Side-chain substitutions in a minibinder against phosphoribosylglycinamide formyltransferase

The target was a bacterial protein annotated as phosphoribosylglycinamide formyltransferase, with the sequence: MSEQQIERVRRLCLALPETSEKLSHGEPTFFVVKKVFVMFANNHHDDGRIAVWLPVPPGAQPALIASSPEAYFRPPYVGHRGWVGIELGRISDDDLNYHIQVAWELIAPKRLLARRDNLP

The starting design was a 94-residue minibinder: GEKEAKKLFYLFLDFMKKNEPKALEQFLKDAWNLLGPYEDDKDEEFKYSKPEHVQKVLDQLEKIGGEQAYDLAVYSQKKANKKFQKFLKKEGLQ

Structure prediction before any mutation:
């Protein structure tokens, strides 16, 4: 179960420009250039979740949690910054990919955003 | 409580500085990458030798609260924490 979910997350994250993966805080963590945009969280503090933590636009965290509390939650450490946790078994690939792309856009340096805007 | 967790957090940082300096550096680097500002330092690498970098990451850790900061450090540096717990028992601390 967790191996399928990390492979799913890995594929979606690493398809984006200038991304990489390494262990951070003991978890697979995805970077755009040198900044974290997705963190994989497997059973963090025995919570029984297989999840990612990622940034979302201002105001989106409470809205997502209110609309789908079975899939979205406030993660530790970064929840105060407006990040959301996503239960990977309770989200479609299309919705997950959308969130990962938005997280990338929120964290990526302006030079990469300018290049994407100019691509056909 | 938050006050006790904050005291333990700084005690653990001091313990690592004295006994596990590489663990402290790695924790601060990882925390910099996770918690750091995005807008003004997009290409800036954490440098442990720069006091301003260390202070910036400590400021971010203060913002998440003492319980969360201590928990993150313990979670990040399990081996150093094992030694720290032995130290606390030996000193009569919890």
């Amino acid at each position: 179960m967790s191996e399928q979910q990390i492979e799913r997350v890995r594929r979606l994250c690493l398809a984006l420009p200038e991304t990489s993966e390494k262990l951070s805080h003991g978890e697979p963590t995805f970077f755009v250039v040198k900044k974290v945009f997705v963190m994989f969280a497997n059973n963090h503090h025995d919570d029984g979740r297989i999840a990612v933590w990622l940034p979302v636009p201002p105001g989106a965290q409470p809205a997502l949690i209110a609309s789908s509390p079975e899939a979205y939650f406030r993660p530790p450490y970064v929840g105060h910054r407006g990040w959301v946790g996503i239960e990977l078994g309770r989200i479609s690939d299309d919705d997950l990919n959308y969130h990962i792309q938005v997280a990338w856009e929120l964290i990526a340096p302006k030079r990469l955003l300018a290049r994407r805007d100019n691509l056909p | 409580g938050e006050k006790e967790a904050k005291k333990l957090f700084y005690l653990f940082l001091d313990f690592m500085k004295k006994n596990e300096p590489k663990a402290l550096e790695q924790f601060l680097k990882d925390a910099w990458n996770l918690l750091g500002p995005y807008e003004d330092d997009k290409d800036e690498e954490f440098k442990y030798s720069k006091p301003e970098h260390v202070q910036k990451v400590l400021d971010q850790l203060e913002k998440i609260g003492g319980e969360q900061a201590y928990d993150l450090a313990v979670y990040s540096q399990k081996k150093a924490n094992k030694k720290f717990q032995k130290f606390l028992k030996k000193e009569g601390l919890q």

The site combined target strands bearing Ser24, Glu27, Phe31, Lys35 and Val36 with loops bearing His25, Lys34, His44, His45, Tyr77 and Val78, and a helical stretch containing His80 and Arg81. The binder met it with helices 2, 3 and 4 and the loop following helix 2. All structures and effects on binding described here were predicted by computation, and none was measured. Each variant was ranked against the template, meaning the best design up to that point.

The first trial, Tyr38Ile in the binder loop, was predicted to be neutral. Tyrosine had rested against target Ile107, whereas isoleucine lay against target Arg81. One contact apparently compensated for the other, and the template was unchanged.

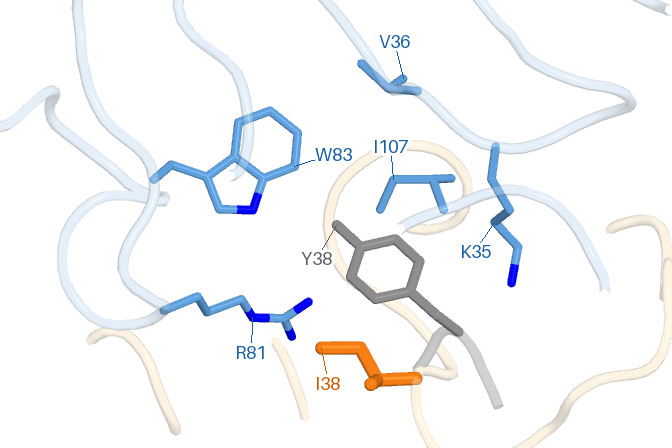
Tyr38Ile is shown with the old side chain in gray, the new one in orange, and target residues including Arg81 and Ile107 in blue. These views use one predicted model apiece and draw its polar contacts as dashes; only those that persist from model to model count as bonds in the text.

Gly36Val, earlier in the same loop, was predicted to be beneficial and became part of the template. The backbone hydrogen bond at this position moved from target Arg81 to target Lys35. Binder Tyr38 gained a hydrogen bond to the backbone of target Lys34 and contact with target Pro109, while binder Asp41 bonded to the backbone of target Lys110. Valine is less flexible than glycine and may have settled the loop along the target.

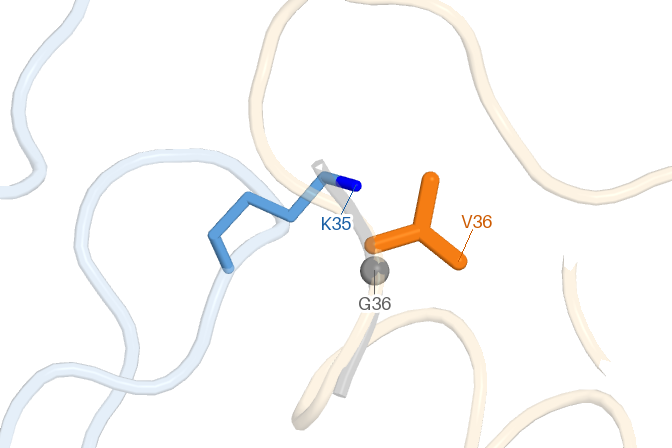
Gly36Val is shown beside target Lys35.

For Glu45Trp, also in the loop, the predicted effect was deleterious. Both side chains lay against target Lys34, but tryptophan could not complement its positive charge, a likely cost. Binder Asp41 also lost touch with target Lys110, although binder Tyr75 reached target Tyr77.

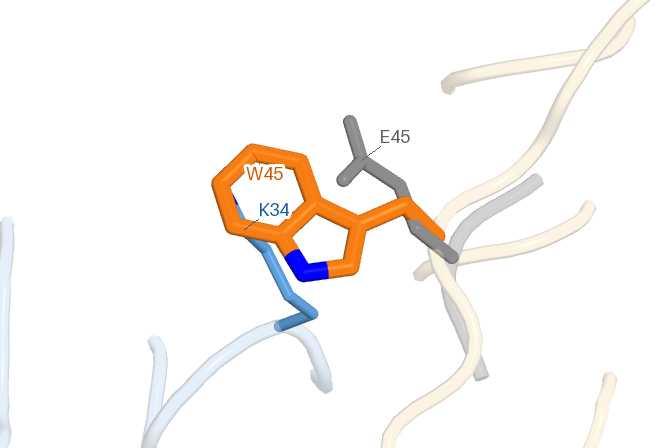
Glu45Trp is shown beside target Lys34.

Asp30Leu in helix 2 was predicted to be strongly deleterious. Aspartate had contacted target Ser24 and His25, and leucine kept only the histidine. Binder Leu34 gained target Met39, but both it and binder Leu72 parted from His25, and binder Tyr75 lost its hydrogen bond to target Glu27. A hydrocarbon at this polar spot seems to have disturbed the fit of both helices around His25.

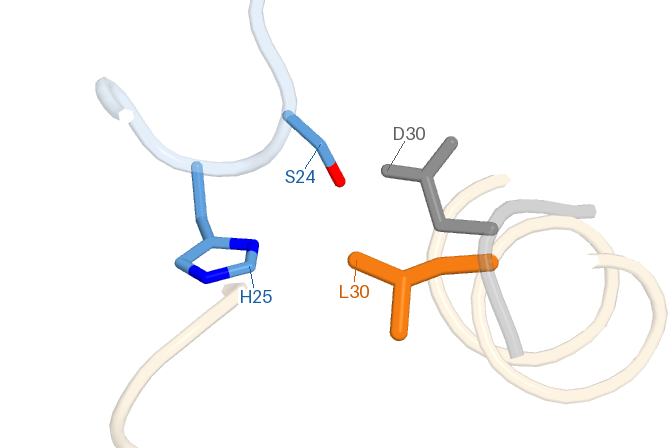
Asp30Leu is shown with target Ser24 and His25.

The loop substitution Tyr38Asp gave a neutral prediction. In this template, tyrosine hydrogen-bonded to the backbone of target Val32, Lys34 and Lys35 and leaned on Lys35 and Pro109. Aspartate retained only the packing against Lys35, while binder Asp30 gained a bond to the backbone of target His25. Together with the isoleucine variant, this suggested that the tyrosine was replaceable despite its extensive contacts.

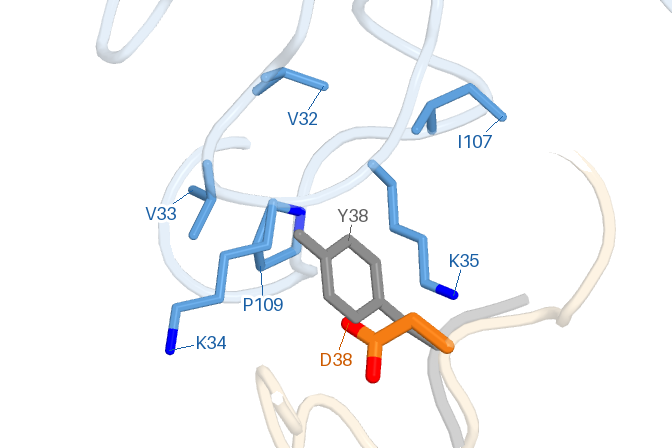
Tyr38Asp is shown with target Val32 to Lys35, Ile107 and Pro109.

At the end of helix 2, Leu35Lys was predicted to be severely deleterious. The leucine backbone had hydrogen-bonded to target Arg81. The variant could not be placed reliably on the target, so its contacts were unknown, but repulsion between the new lysine and that arginine was a plausible cause.

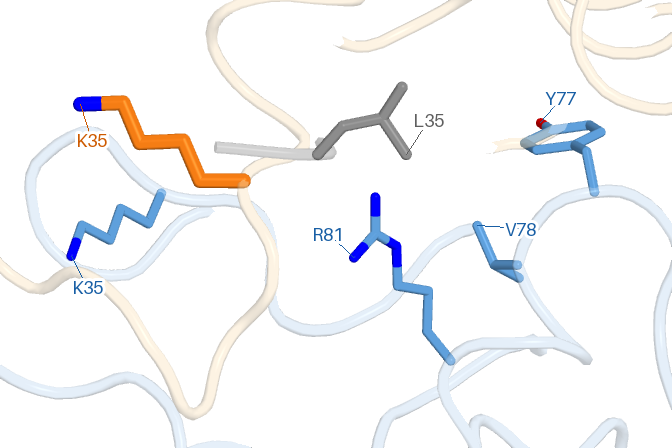
The binder substitution Leu35Lys is shown with the target's Lys35, Tyr77, Val78 and Arg81.

Ile64Met in helix 3 was predicted to be beneficial and was carried forward. Methionine touched target Tyr77 and His80, as isoleucine had. Elsewhere, binder Leu34 gained target Met39 while losing target His25 and a backbone bond to target Arg81. Binder Tyr38 and Asp43 reached target Val33 and Pro109, respectively, and binder Asp41 lost its bond to target Lys110. The flexible, unbranched side chain may have let the binder seat differently, though no single contact explained the gain.

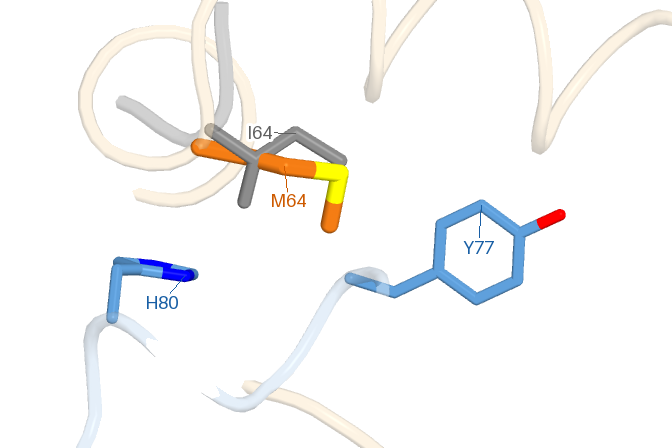
Ile64Met is shown with target Tyr77 and His80.

The prediction for Ser76Asn in helix 4 was neutral, and serine stayed. Asparagine preserved the contact with target His25 and added a backbone hydrogen bond to it. Either small polar residue appeared adequate here.

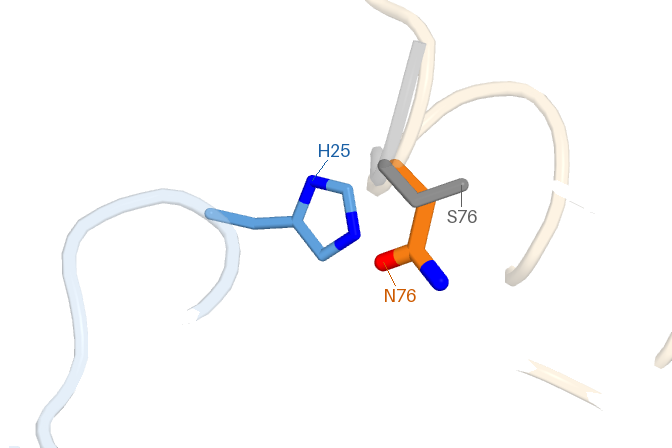
Ser76Asn is shown beside target His25.

Asp71Tyr, in the same helix, was predicted to be deleterious. Aspartate had fitted against target His45 and Tyr77 and hydrogen-bonded to both, whereas tyrosine only grazed them. The bulky ring was probably unable to reproduce the geometry of the short carboxylate.

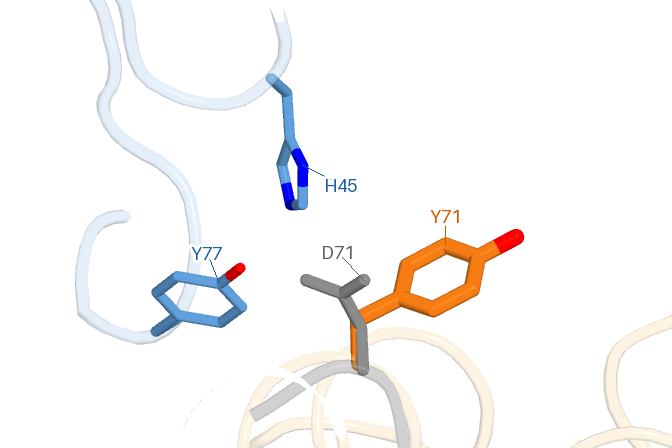
Asp71Tyr is shown with target His45 and Tyr77.

A beneficial effect was predicted for Asp43Glu in the loop, and it joined the template. Both acids lay against target Pro109 and Arg111 and formed a salt bridge with the arginine. The contacts therefore did not account for the difference, although the extra methylene might have eased the reach to Arg111.

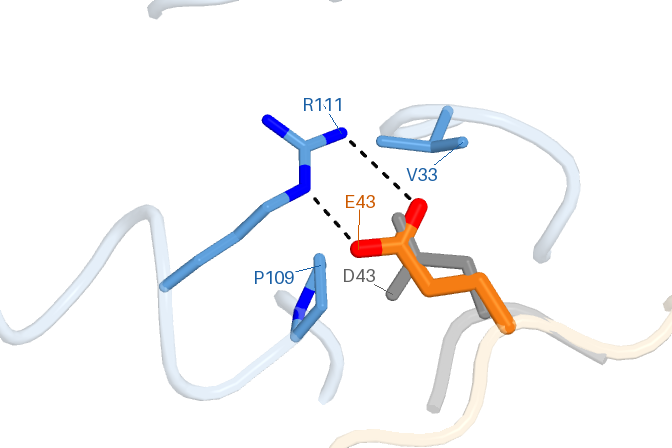
Asp43Glu is shown with target Val33, Pro109 and Arg111.

Ala31Ser in helix 2 was predicted to be beneficial and was retained. Alanine had made no persistent contact, but serine hydrogen-bonded to target His25. Binder Phe27 also closed on that histidine, and binder Asp30 bonded to its backbone and touched target Ser24. This closer fit apparently outweighed the loss of a backbone bond from binder Trp32 to target Lys35, and of packing by binder Met64 on target His80 and binder Tyr75 on His25.

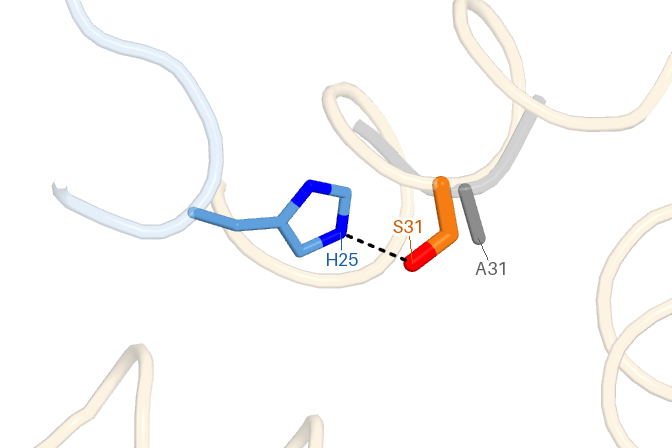
Ala31Ser is shown beside target His25.

In helix 4, Leu72Gln had a deleterious predicted effect. Glutamine, like leucine, lay against target His25 and Tyr77, but a polar amide was probably a poorer partner for their rings. Binder Trp32 and Met64 recovered their lost contacts, while binder Asp30 gave up its bond to the His25 backbone and binder Leu35 its packing against target Arg81.

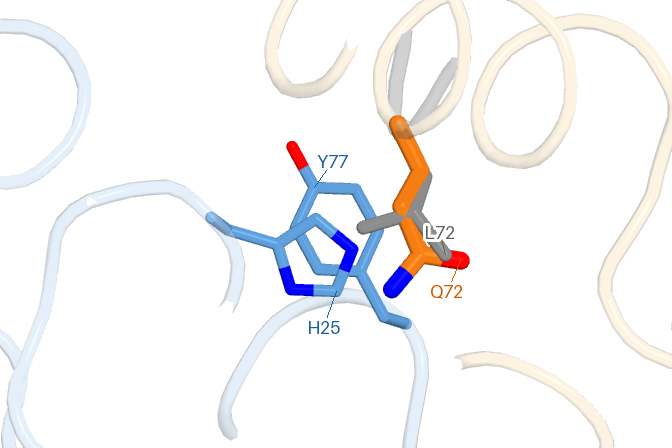
Leu72Gln is shown with target His25 and Tyr77.

Leu72Phe was predicted to be neutral, so leucine remained. Phenylalanine contacted the same target rings. Binder Asn33 shifted from target Phe31 to Lys34, binder Glu45 left that lysine, and binder Met64 regained target His80. The bond from binder Asp30 to target His25 was lost here too, which pointed to polarity as the likelier fault of glutamine.

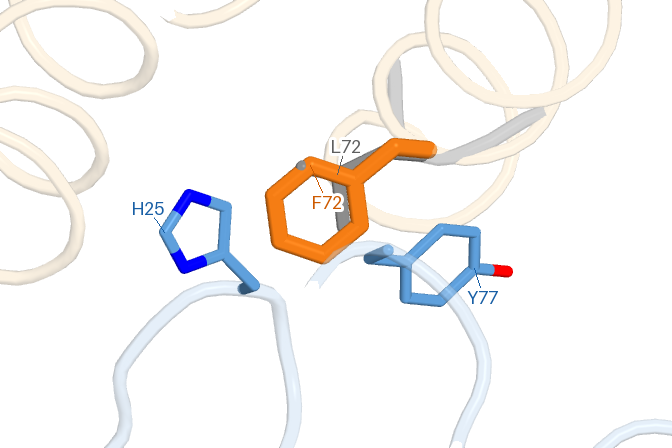
Leu72Phe is shown with target His25 and Tyr77.

The trial of Lys63Ala in helix 3 returned a neutral prediction. Neither residue did more than brush target His80, so the long, charged side chain seemed to contribute little.

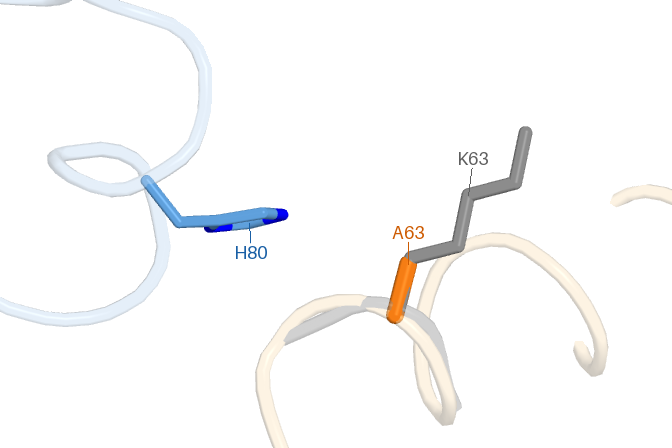
Lys63Ala is shown near target His80.

Leu34Gln in helix 2 was predicted to be deleterious. Leucine had nestled among target His25, Val36, Met39, Val78 and Trp83. Glutamine kept the valines and hydrogen-bonded to His25, but lost Met39 and Trp83. The new bond presumably could not repay the cost of placing an amide in a largely hydrophobic pocket.

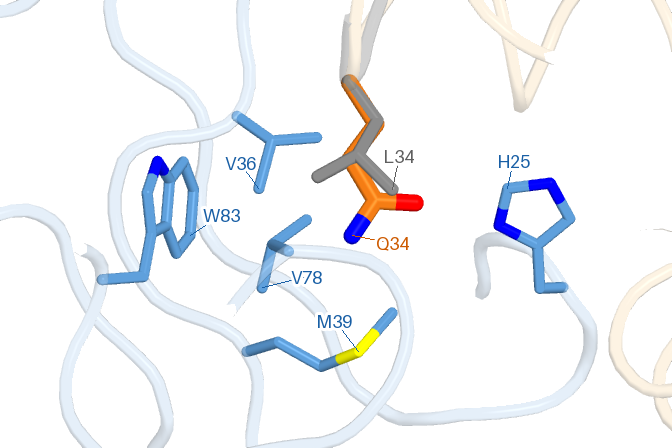
Leu34Gln is shown with target His25, Val36, Met39, Val78 and Trp83.

Ala5Gly in helix 1 was computed to be neutral. The position lay away from the interface, and neither residue made lasting contact with the target.

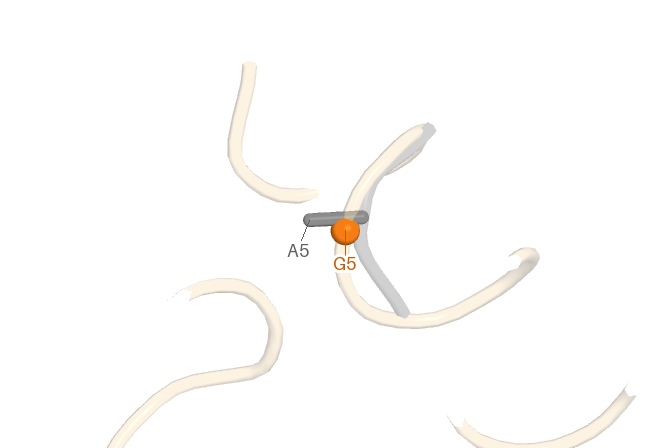
Ala5Gly is shown with no target residue near enough to draw.

For Glu45Asp in the loop, the predicted effect was neutral. Aspartate stayed against target Lys34 and formed a salt bridge with it. Set beside the tryptophan variant, this suggested that an acid of either length suited the position.

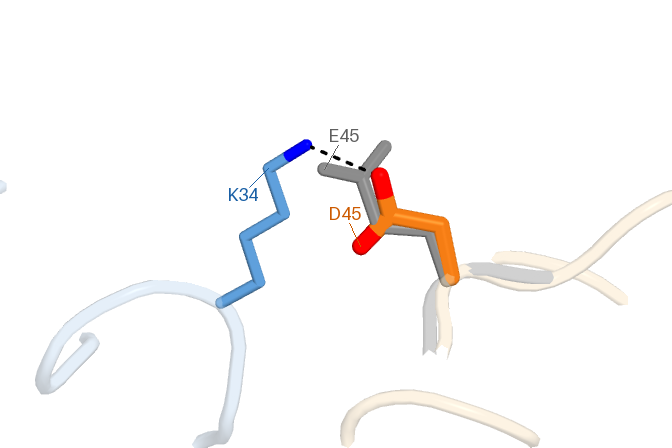
Glu45Asp is shown beside target Lys34.

Tyr75Leu in helix 4 was predicted to be neutral. Tyrosine had hydrogen-bonded to target Glu27 and lain against it, His44 and His45, whereas leucine turned to target His25 and Tyr77. Binder Asp30 lost its bond to the His25 backbone, and binder Asn33 left target Phe31. The new nonpolar packing may have offset these losses.

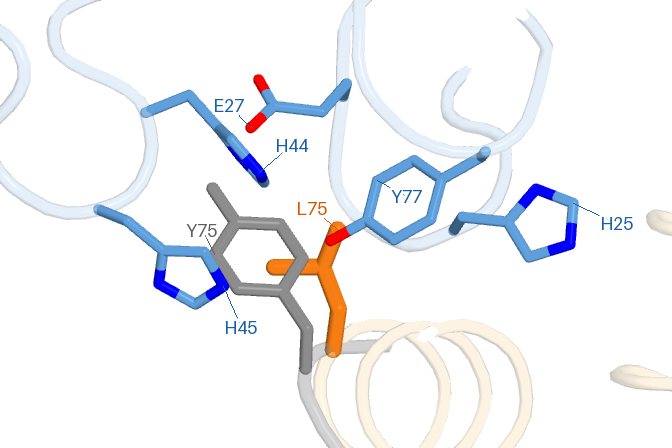
Tyr75Leu is shown with target His25, Glu27, His44, His45 and Tyr77.

The best design of the series carried Gly36Val + Ile64Met + Asp43Glu + Ala31Ser. It ranked far above the starting design in the predictions, and its interface was modelled with confidence. Its sequence was: GEKEAKKLFYLFLDFMKKNEPKALEQFLKDSWNLLVPYEDDKEEEFKYSKPEHVQKVLDQLEKMGGEQAYDLAVYSQKKANKKFQKFLKKEGLQ

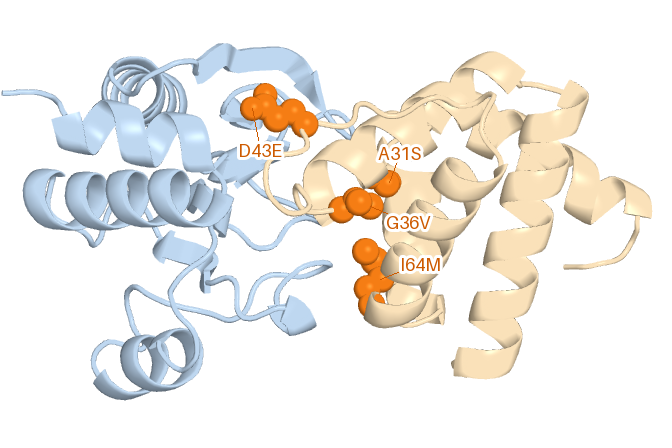
The final complex is shown with the target in pale blue, the binder in pale orange, and side chains that differ from the start as orange spheres.

Overall, the predictions favored a binder with hydrophobic side chains on the target's nonpolar surfaces: leucine at 34 in the pocket of target Val36, Met39, Val78 and Trp83, leucine or phenylalanine at 72 against target His25 and Tyr77, and methionine at 64 beside Tyr77. Around these they favored short polar groups, namely binder Asp30 and Ser31 at target His25, and binder Asp71 at target His45 and Tyr77. In the binder loop they preferred valine over glycine at 36, glutamate at 43 facing target Arg111, and either acid at 45 facing target Lys34. Binder positions 5, 38, 63, 75 and 76 tolerated the substitutions tried. The changes predicted to be most worth avoiding were lysine at binder position 35, near target Arg81, and leucine at 30, followed by glutamine at 34 or 72 and bulky aromatic rings in place of the acids at 45 and 71.